Side-chain replacements in a minibinder for an adenine-specific DNA methyltransferase

The site considered here, on a site-specific adenine DNA methyltransferase, poses a mixed chemical problem. Its strands offer backbone groups that need hydrogen-bond partners, aliphatic and aromatic side chains lie around them, and charged residues line the margins. A binder must displace water from this surface and compensate the polar groups it covers. No binder described here has been made or assayed, and all structures and binding effects are computed predictions.

Target sequence: MSIEELCALPVADLAAEDSALFLWATFPQLPEALRLIKAWGFTYKTAAFVWLKLNKKSYTWFYGLGFWTRGNAELCLFATRGHPKRKSAGIHQFIISPIEQHSKKPDITREKIVALMGDIPRIELFARQETAGWDTWGNETKNSIEL

Starting binder sequence: MRLRLLRSNLREREPLNIIFLDPDNAEGFSIEEIETPDGRLIALYFGKKTLLIFVDPDGNREIWFVD

Predicted starting complex, target first:
Amino acid sequence: MSIEELCALPVADLAAEDSALFLWATFPQLPEALRLIKAWGFTYKTAAFVWLKLNKKSYTWFYGLGFWTRGNAELCLFATRGHPKRKSAGIHQFIISPIEQHSKKPDITREKIVALMGDIPRIELFARQETAGWDTWGNETKNSIEL
Amino acid sequence: MRLRLLRSNLREREPLNIIFLDPDNAEGFSIEEIETPDGRLIALYFGKKTLLIFVDPDGNREIWFVD
């Protein structure tokens, strides 16, 4: 999908007046991710989470290929509209877990979002799976990890 | 309810306080938007799911999942 097509998502129309956006991004794609946040009417605040990747079997640090350094981390960016409220002040930023198949992001991320923000109306767009407590819009049948 | 939907099981939702996504999972979605005197109707199509958003002239939203 192109950045222009993603910018056209009606995120602002889905979102409540006071709402939070959690958006996965890699470091090379950070400029595009910030453009999406702005196009959707949100204000970037920070990276809510940083995923530090482990190799699946050895649990040593995973290092990919890179044009400069060999990369590891991926970001879950945090942005707001209006004045959403935090429910917990103790949620830690690092997510340390093994890489999974097909670029799947850590499932614990959803639990950490709920812990941070509370049990409030929430949606995952482009969802690979149904998750209890979340509305989902996506293609759950494409989740080749789910048996 | 001003908007009449013709078929399918409909689940109405309030506007969402948390939006979460991974652009790496984005593939082949489409958007249809229709402006009417009563407001804007936006349909999001992806896989088997359709998400409908109606925005009236006062800015009130009605959101439905269509299975």
């Amino acid at each position: 999908m192109s950045i222009e097509e993603l910018c056209a998502l009606p995120v602002a129309d889905l979102a409540a007046e006071d709402s939070a956006l959690f958006l996965w991004a890699t470091f090379p794609q950070l400029p595009e991710a910030l453009r999406l946040i702005k196009a959707w009417g949100f204000t970037y605040k920070t990276a809510a989470f940083v995923w530090l990747k482990l190799n699946k079997k050895s649990y040593t640090w995973f290092y990919g290929l890179g044009f400069w350094t060999r990369g590891n981390a991926e970001l879950c960016l945090f942005a707001t509209r209006g004045h959403p409220k935090r429910k917990s002040a103790g949620i830690h930023q690092f997510i340390i877990s093994p890489i999974e198949q097909h670029s799947k992001k850590p499932d614990i991320t959803r639990e950490k979002i709920v812990a941070l923000m509370g049990d409030i109306p929430r949606i995952e767009l482009f969802a690979r799976q149904e998750t209890a407590g979340w509305d989902t819009w996506g293609n759950e049948t494409k989740n080749s990890i789910e048996l | 309810m001003r908007l009449r939907l013709l078929r399918s099981n409909l689940r109405e939702r309030e506007p969402l306080n948390i939006i979460f996504l991974d652009p790496d999972n984005a593939e082949g979605f489409s958007i249809e938007e229709i402006e009417t005197p009563d407001g804007r109707l936006i349909a999001l199509y992806f896989g088997k799911k359709t998400l409908l958003i109606f925005v009236d002239p006062d800015g009130n939203r009605e959101i439905w999942f269509v299975d």

The 67-residue binder pairs its second strand, residues 18 to 21, with two target strands, while its loops and later strands cover the neighbouring surface. Each step makes one or more replacements in the binder and is compared with the running best, initially the starting design.

Step 1. According to the structural model, replacing Leu16 with Pro increases binding. In the loop before the second strand, proline gives up a backbone hydrogen bond to target Leu14 but keeps the one to Ala16, and exchanges packing against target Pro121 for Leu14 and Ala15. The backbone of binder Leu44 also gains a hydrogen bond to target Trp137. The proline ring may help by restraining the approach to the strand. Pro16 is carried forward.

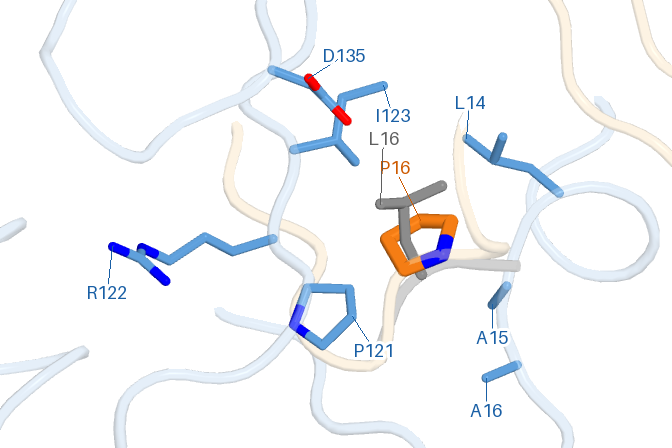
Leu16 to Pro beside target Leu14, Ala15 and Ala16, with the old side chain gray, the new one orange and target residues blue. Throughout, dashed lines are the polar contacts of just the one model drawn; the description keeps to bonds found in a majority of the models.

Step 2. Asn9 to Lys, Pro16 to Ala, Phe46 to His and Lys49 to Arg together produce predicted binding about equal to that of the running best. Ala16 recovers the backbone bond to target Leu14, and His46 adds one to the backbone of target Asn139. Arg49 keeps both salt bridges but loses the hydrogen bonds to target Thr136, while position 9 stays out of steady contact. Gains and losses may cancel, and nothing is retained.

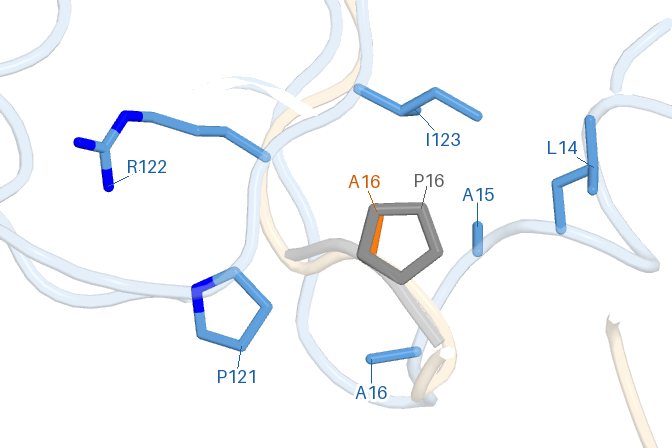
Pro16 to Ala near target Leu14, Ala16 and Ile123.

Step 3. With Arg13 to Tyr, Asn17 to Asp, Leu21 to Phe and Ile42 to Val, the complex is predicted to remain about as stable as before. Tyr13 trades a salt bridge with target Asp135 for a hydrogen bond and wider packing. Phe21 extends to target Leu9 and Val11, whereas Asp17 loses a hydrogen bond to target Asp18 and Val42 withdraws from target Asp13. The running best stands.

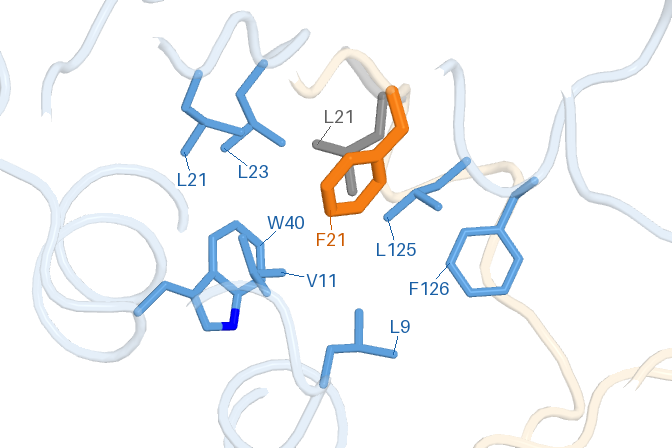
Leu21 to Phe among target Leu9, Val11, Trp40 and Phe126.

Step 4. The variant combining Arg13 to Lys, Asn25 to Trp, Ile31 to Phe and Thr50 to Leu is expected to bind less tightly, and is set aside. Lys13 preserves the salt bridge and Phe31 reaches target Pro10, but Trp25 forfeits the loop's hydrogen bond to the backbone of target Phe126. Binder Lys49 also loses its bonds to target Thr136 and Trp137. These polar losses may outweigh the added packing.

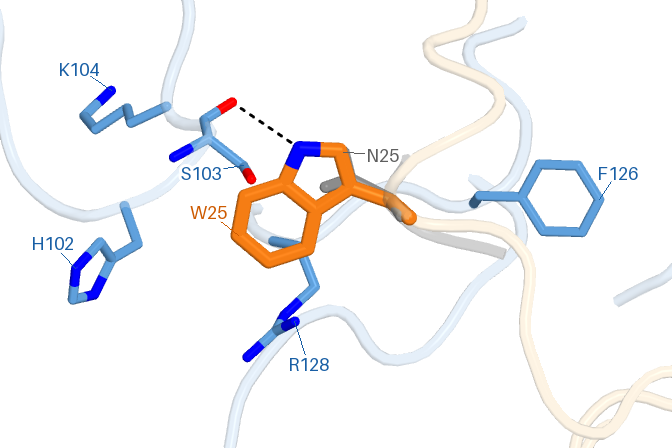
Asn25 to Trp near target Lys104, Phe126 and Arg128.

Step 5. Arg13 to Lys, Phe29 to Val, Lys49 to Glu and Phe65 to Trp seem to diminish predicted affinity, and are not kept. The smaller Val29 no longer reaches target Leu6 and Leu9, and Trp65 loses contact with target Asp135. Reversing the charge at position 49 removes salt bridges to target Glu130 and Glu140. Both lost packing and lost charge pairing are plausible causes.

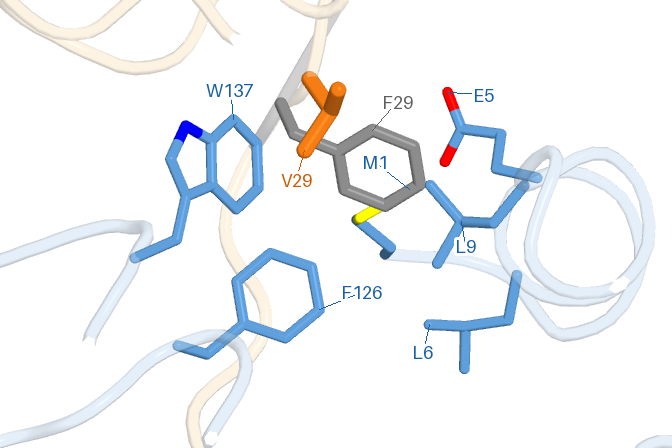
Phe29 to Val near target Met1, Leu6, Leu9 and Phe126.

Step 6. For Pro16 to Ala, Phe20 to Leu, Ile42 to Tyr and Phe46 to His, the computed consequence for complex formation is essentially no difference. Leu20 maintains the strand pairing but drops contacts with target Trp24, Thr109 and Arg110. Tyr42 touches only target Pro10, while Ala16 and His46 form the bonds seen in step 2, perhaps in compensation. The running best is unchanged.

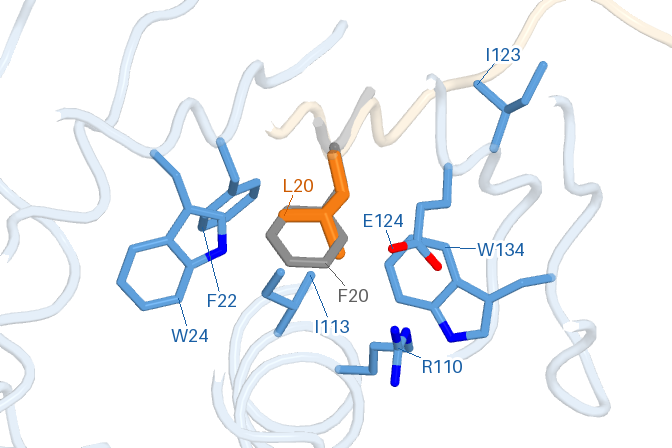
Phe20 to Leu among target Phe22, Trp24, Ile113 and Trp134.

Step 7. In the model, Arg13 to Gln, Pro16 to Ile, Ile42 to Val and Phe46 to Tyr decrease binding sharply. Gln13 offers target Asp135 a hydrogen bond in place of a salt bridge, and Tyr46 loses contact with target Phe126 and Asn139. Although Ile16 regains a backbone bond, the bonds from binder Asn25 and Leu44 to target Phe126 and Trp137 disappear. No single cause is isolated, and all four replacements are dropped.

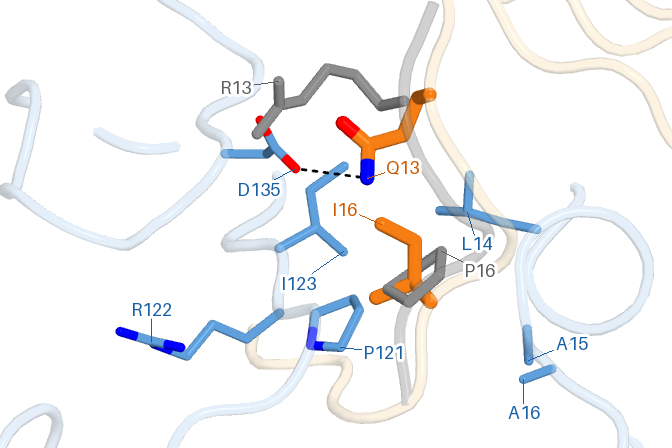
Pro16 to Ile and Arg13 to Gln near target Leu14, Ile123 and Asp135.

Step 8. Tyr45 to Arg, compared with the running best, produces roughly equivalent modelled binding and is not adopted. Either residue at this fourth-strand position only grazes target Trp137, which probably explains why a new charge matters so little.

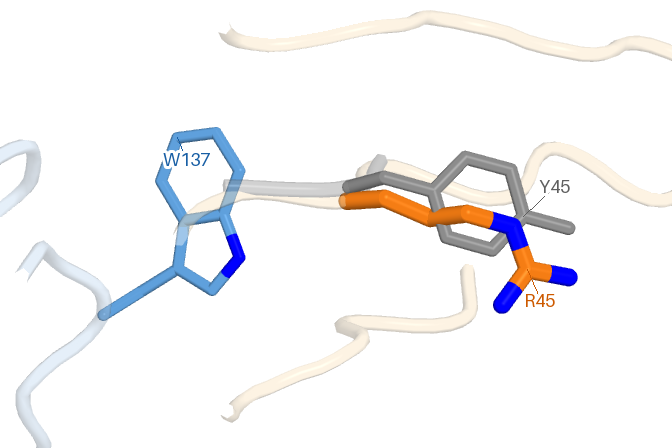
Tyr45 to Arg near target Trp137.

Step 9. Owing to the replacement of Asp22 with Glu, the predicted complex weakens greatly. Aspartate, just beyond the second strand, forms a salt bridge with target Lys105. Glutamate pairs instead with target Arg110 and Arg128 and approaches the like charge of Glu124. The binder shifts, and its Asp24 also loses a bridge to target Lys105. One extra methylene group appears to misplace the charge, so Asp22 stays.

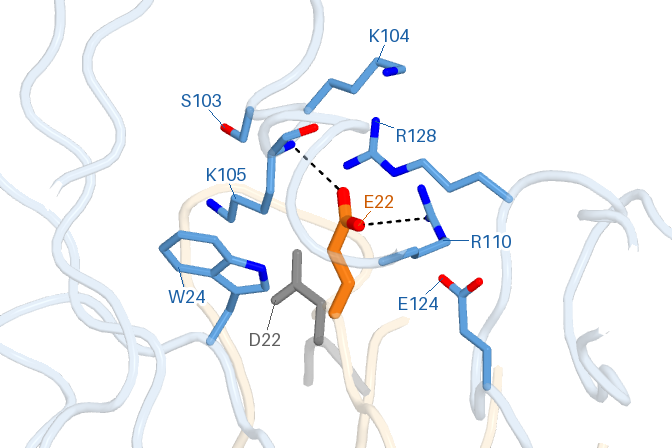
Asp22 to Glu among target Lys105, Arg110, Glu124 and Arg128.

Step 10. Taken alone, the Asn17 to Gln variant is predicted to bind about as tightly as the running best, which stands. The side-chain bond to target Asp18 is lost, but backbone bonds to target Ala20 and Pro121 persist, suggesting that this position works mainly through its backbone.

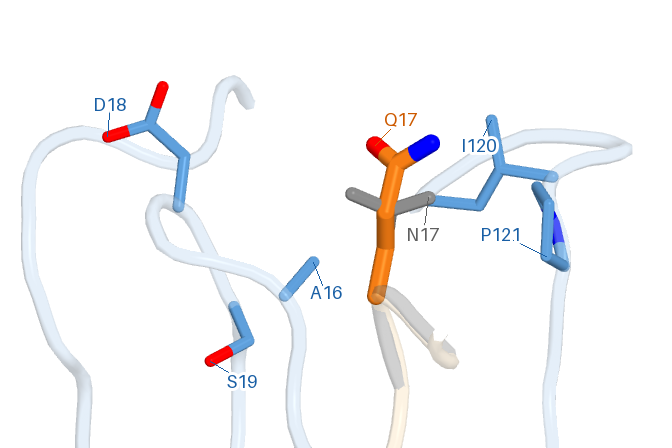
Asn17 to Gln near target Asp18, Ile120 and Pro121.

Step 11. Pro15 to Leu, Phe20 to Ile, Ile42 to Tyr and Phe46 to His seem to enhance computed affinity. Leu15 still rests against target Ala16. Ile20, whose branched side chain suits a strand, gives up target Thr109 and Arg110 but retains Trp24, unlike leucine in step 6. Tyr42 now hydrogen-bonds to target Asp13, and His46 to the backbone of target Asn139. Since both also appear in step 6 without a gain, any benefit from them may depend on context. All four replacements enter the running best.

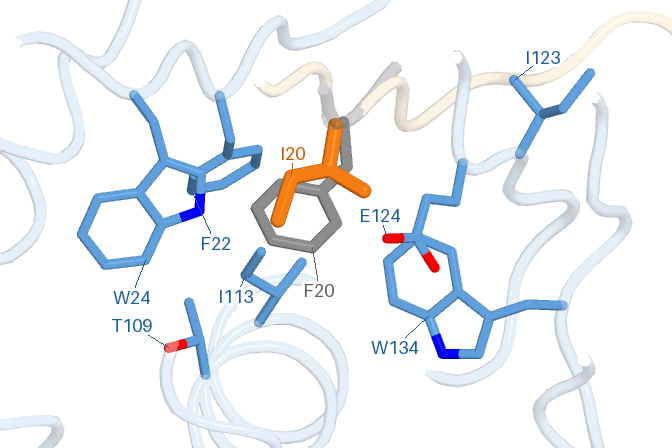
Phe20 to Ile among target Phe22, Trp24, Ile113 and Trp134.

Step 12. Leu21 to Ile makes little predicted difference to complex formation and is not retained. The isomer keeps both backbone bonds and the packing against target Leu23, Trp40, Leu125 and Phe126, adding the target's own Leu21. Together with step 3, this suggests a pocket that accepts several nonpolar shapes.

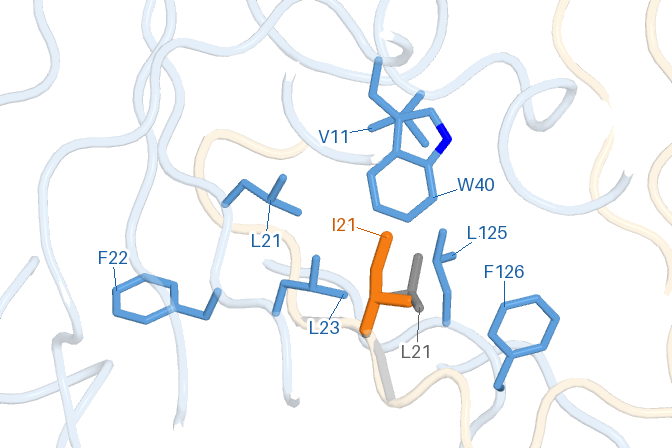
Leu21 to Ile among target Leu23, Trp40, Leu125 and Phe126.

Step 13. According to the model, Ile18 to Met, Ile19 to Gln, Leu21 to Tyr and Asp22 to Tyr greatly decrease binding. Strand pairing survives, but Met18 loses target Phe22 and Trp134, and Gln19 loses target Leu14, Ala15, Leu21 and Leu125. Tyr21 brings a hydroxyl into nonpolar surroundings, and Tyr22 cannot form the salt bridge to target Lys105. Backbone bonds apparently cannot offset mismatched side chains, and the set is discarded.

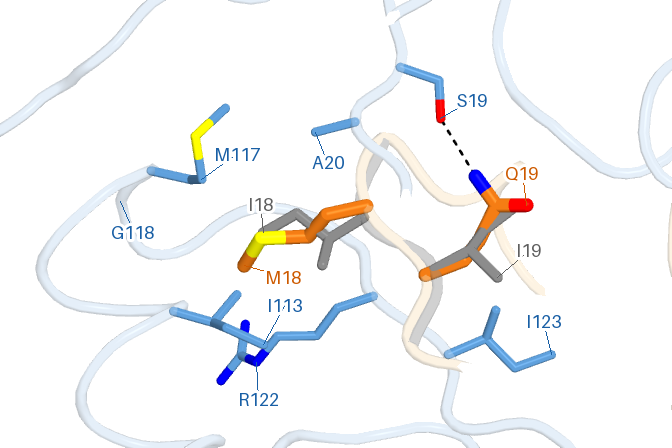
Ile18 to Met and Ile19 to Gln near target Ala20, Ile113, Met117 and Ile123.

Step 14. Arg13 to Phe, Leu15 to Phe, Ala26 to Val and Lys48 to Tyr produce looser predicted binding and are not kept. Phe13 and Val26 add nonpolar contacts, Phe15 still meets target Ala16, and Tyr48 finds no steady partner. The cost may lie in losing both the salt bridge to target Asp135 and the hold of binder Tyr42 on target Asp13.

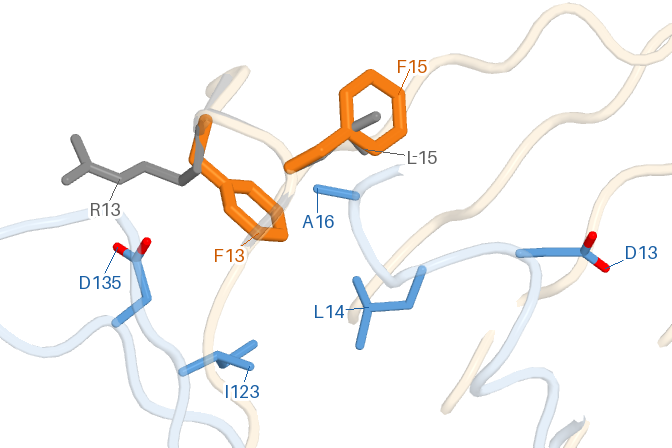
Leu15 to Phe and Arg13 to Phe near target Leu14, Ala16 and Asp135.

Step 15. With Arg13 to Phe, Asn25 to Ala, Leu44 to Phe and Arg61 to Asp, the modelled complex weakens severely and the binder shifts. Arg61, on the sixth strand, donates hydrogen bonds to the backbone of target Ala12, Asp13 and Ala15, a role aspartate cannot fill. The other replacements remove the salt bridge to target Asp135 and hydrogen bonds to target Phe126 and Trp137. Several anchors thus go at once, and the running best stands.

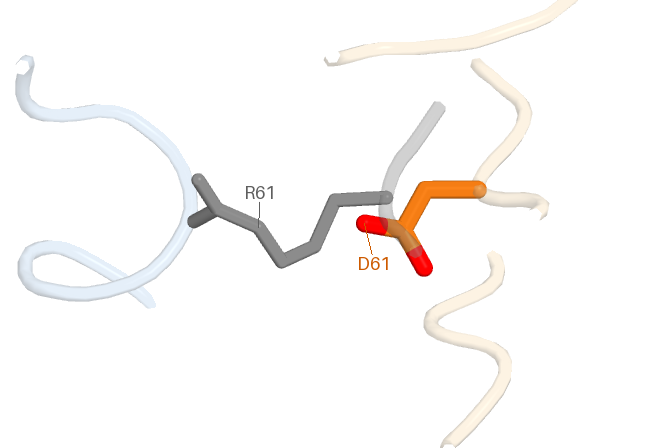
Arg61 to Asp, with the old binder superimposed on the new pose and no target residue near enough to draw.

Step 16. On its own, Phe29 to Met is expected to give about the same binding, so Phe29 remains. Methionine keeps this loop against target Met1, Leu9 and Phe126, exchanging Glu5 and Leu6 for Trp137. A sizeable nonpolar side chain appears sufficient here, with or without a ring.

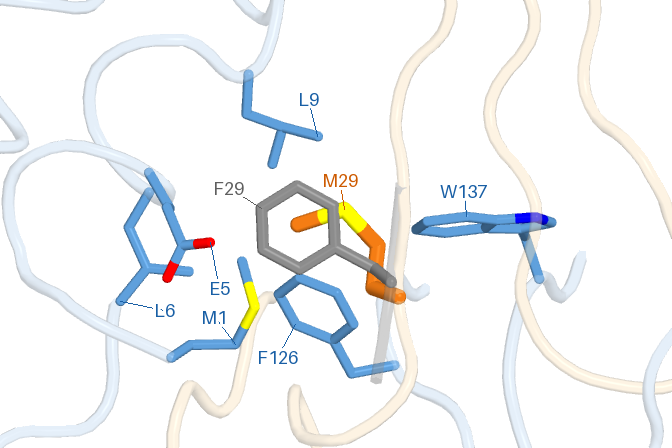
Phe29 to Met near target Met1, Leu9, Phe126 and Trp137.

Step 17. Leu44 to Phe seems to diminish predicted affinity greatly, and is rejected. The ring adds contact with target Leu9, but the backbone bond to target Trp137 is lost, and binder Ile31 and Phe65 part from target Ala8 and Trp137, respectively. The extra bulk probably props the binder's sheet away from the surface, and may also contribute in step 15.

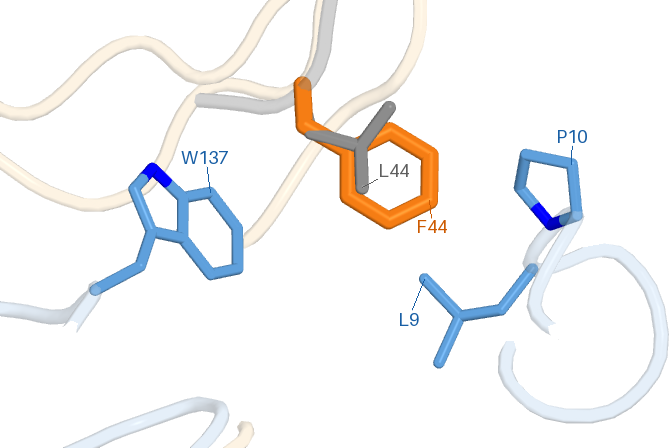
Leu44 to Phe among target Leu9, Pro10 and Trp137.

The best design overall is that of step 11, which carries Pro15 to Leu, Leu16 to Pro, Phe20 to Ile, Ile42 to Tyr and Phe46 to His. It is predicted to bind far better than the starting design, and its interface is modelled with confidence.

Final binder sequence: MRLRLLRSNLRERELPNIIILDPDNAEGFSIEEIETPDGRLYALYHGKKTLLIFVDPDGNREIWFVD

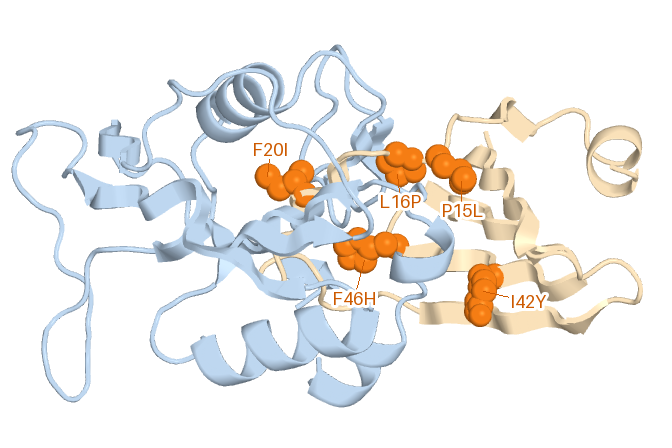
The final complex, with the target pale blue, the binder pale orange and side chains that differ from the start as orange spheres.

The predictions favor a binder whose residues 18 to 21 pair with both target strands and present nonpolar side chains, here three isoleucines and a leucine. They favor proline at 16 leading into this strand and the short aspartate at 22 leaving it, facing target Lys105. Leucine at 44 suits the space by target Pro10 and Trp137, and position 29 accepts phenylalanine or methionine. Around this core, the favored binder sets Arg13 and Lys49 against target acids, Asn25, His46 and Arg61 against target backbone, and Tyr42 against target Asp13, although these positions are varied only in combination. The clearest things to avoid are a longer acid at 22 and an aromatic ring at 44. The combined replacements also argue, less directly, against polar side chains in the central strand and reversed charges at 49 or 61.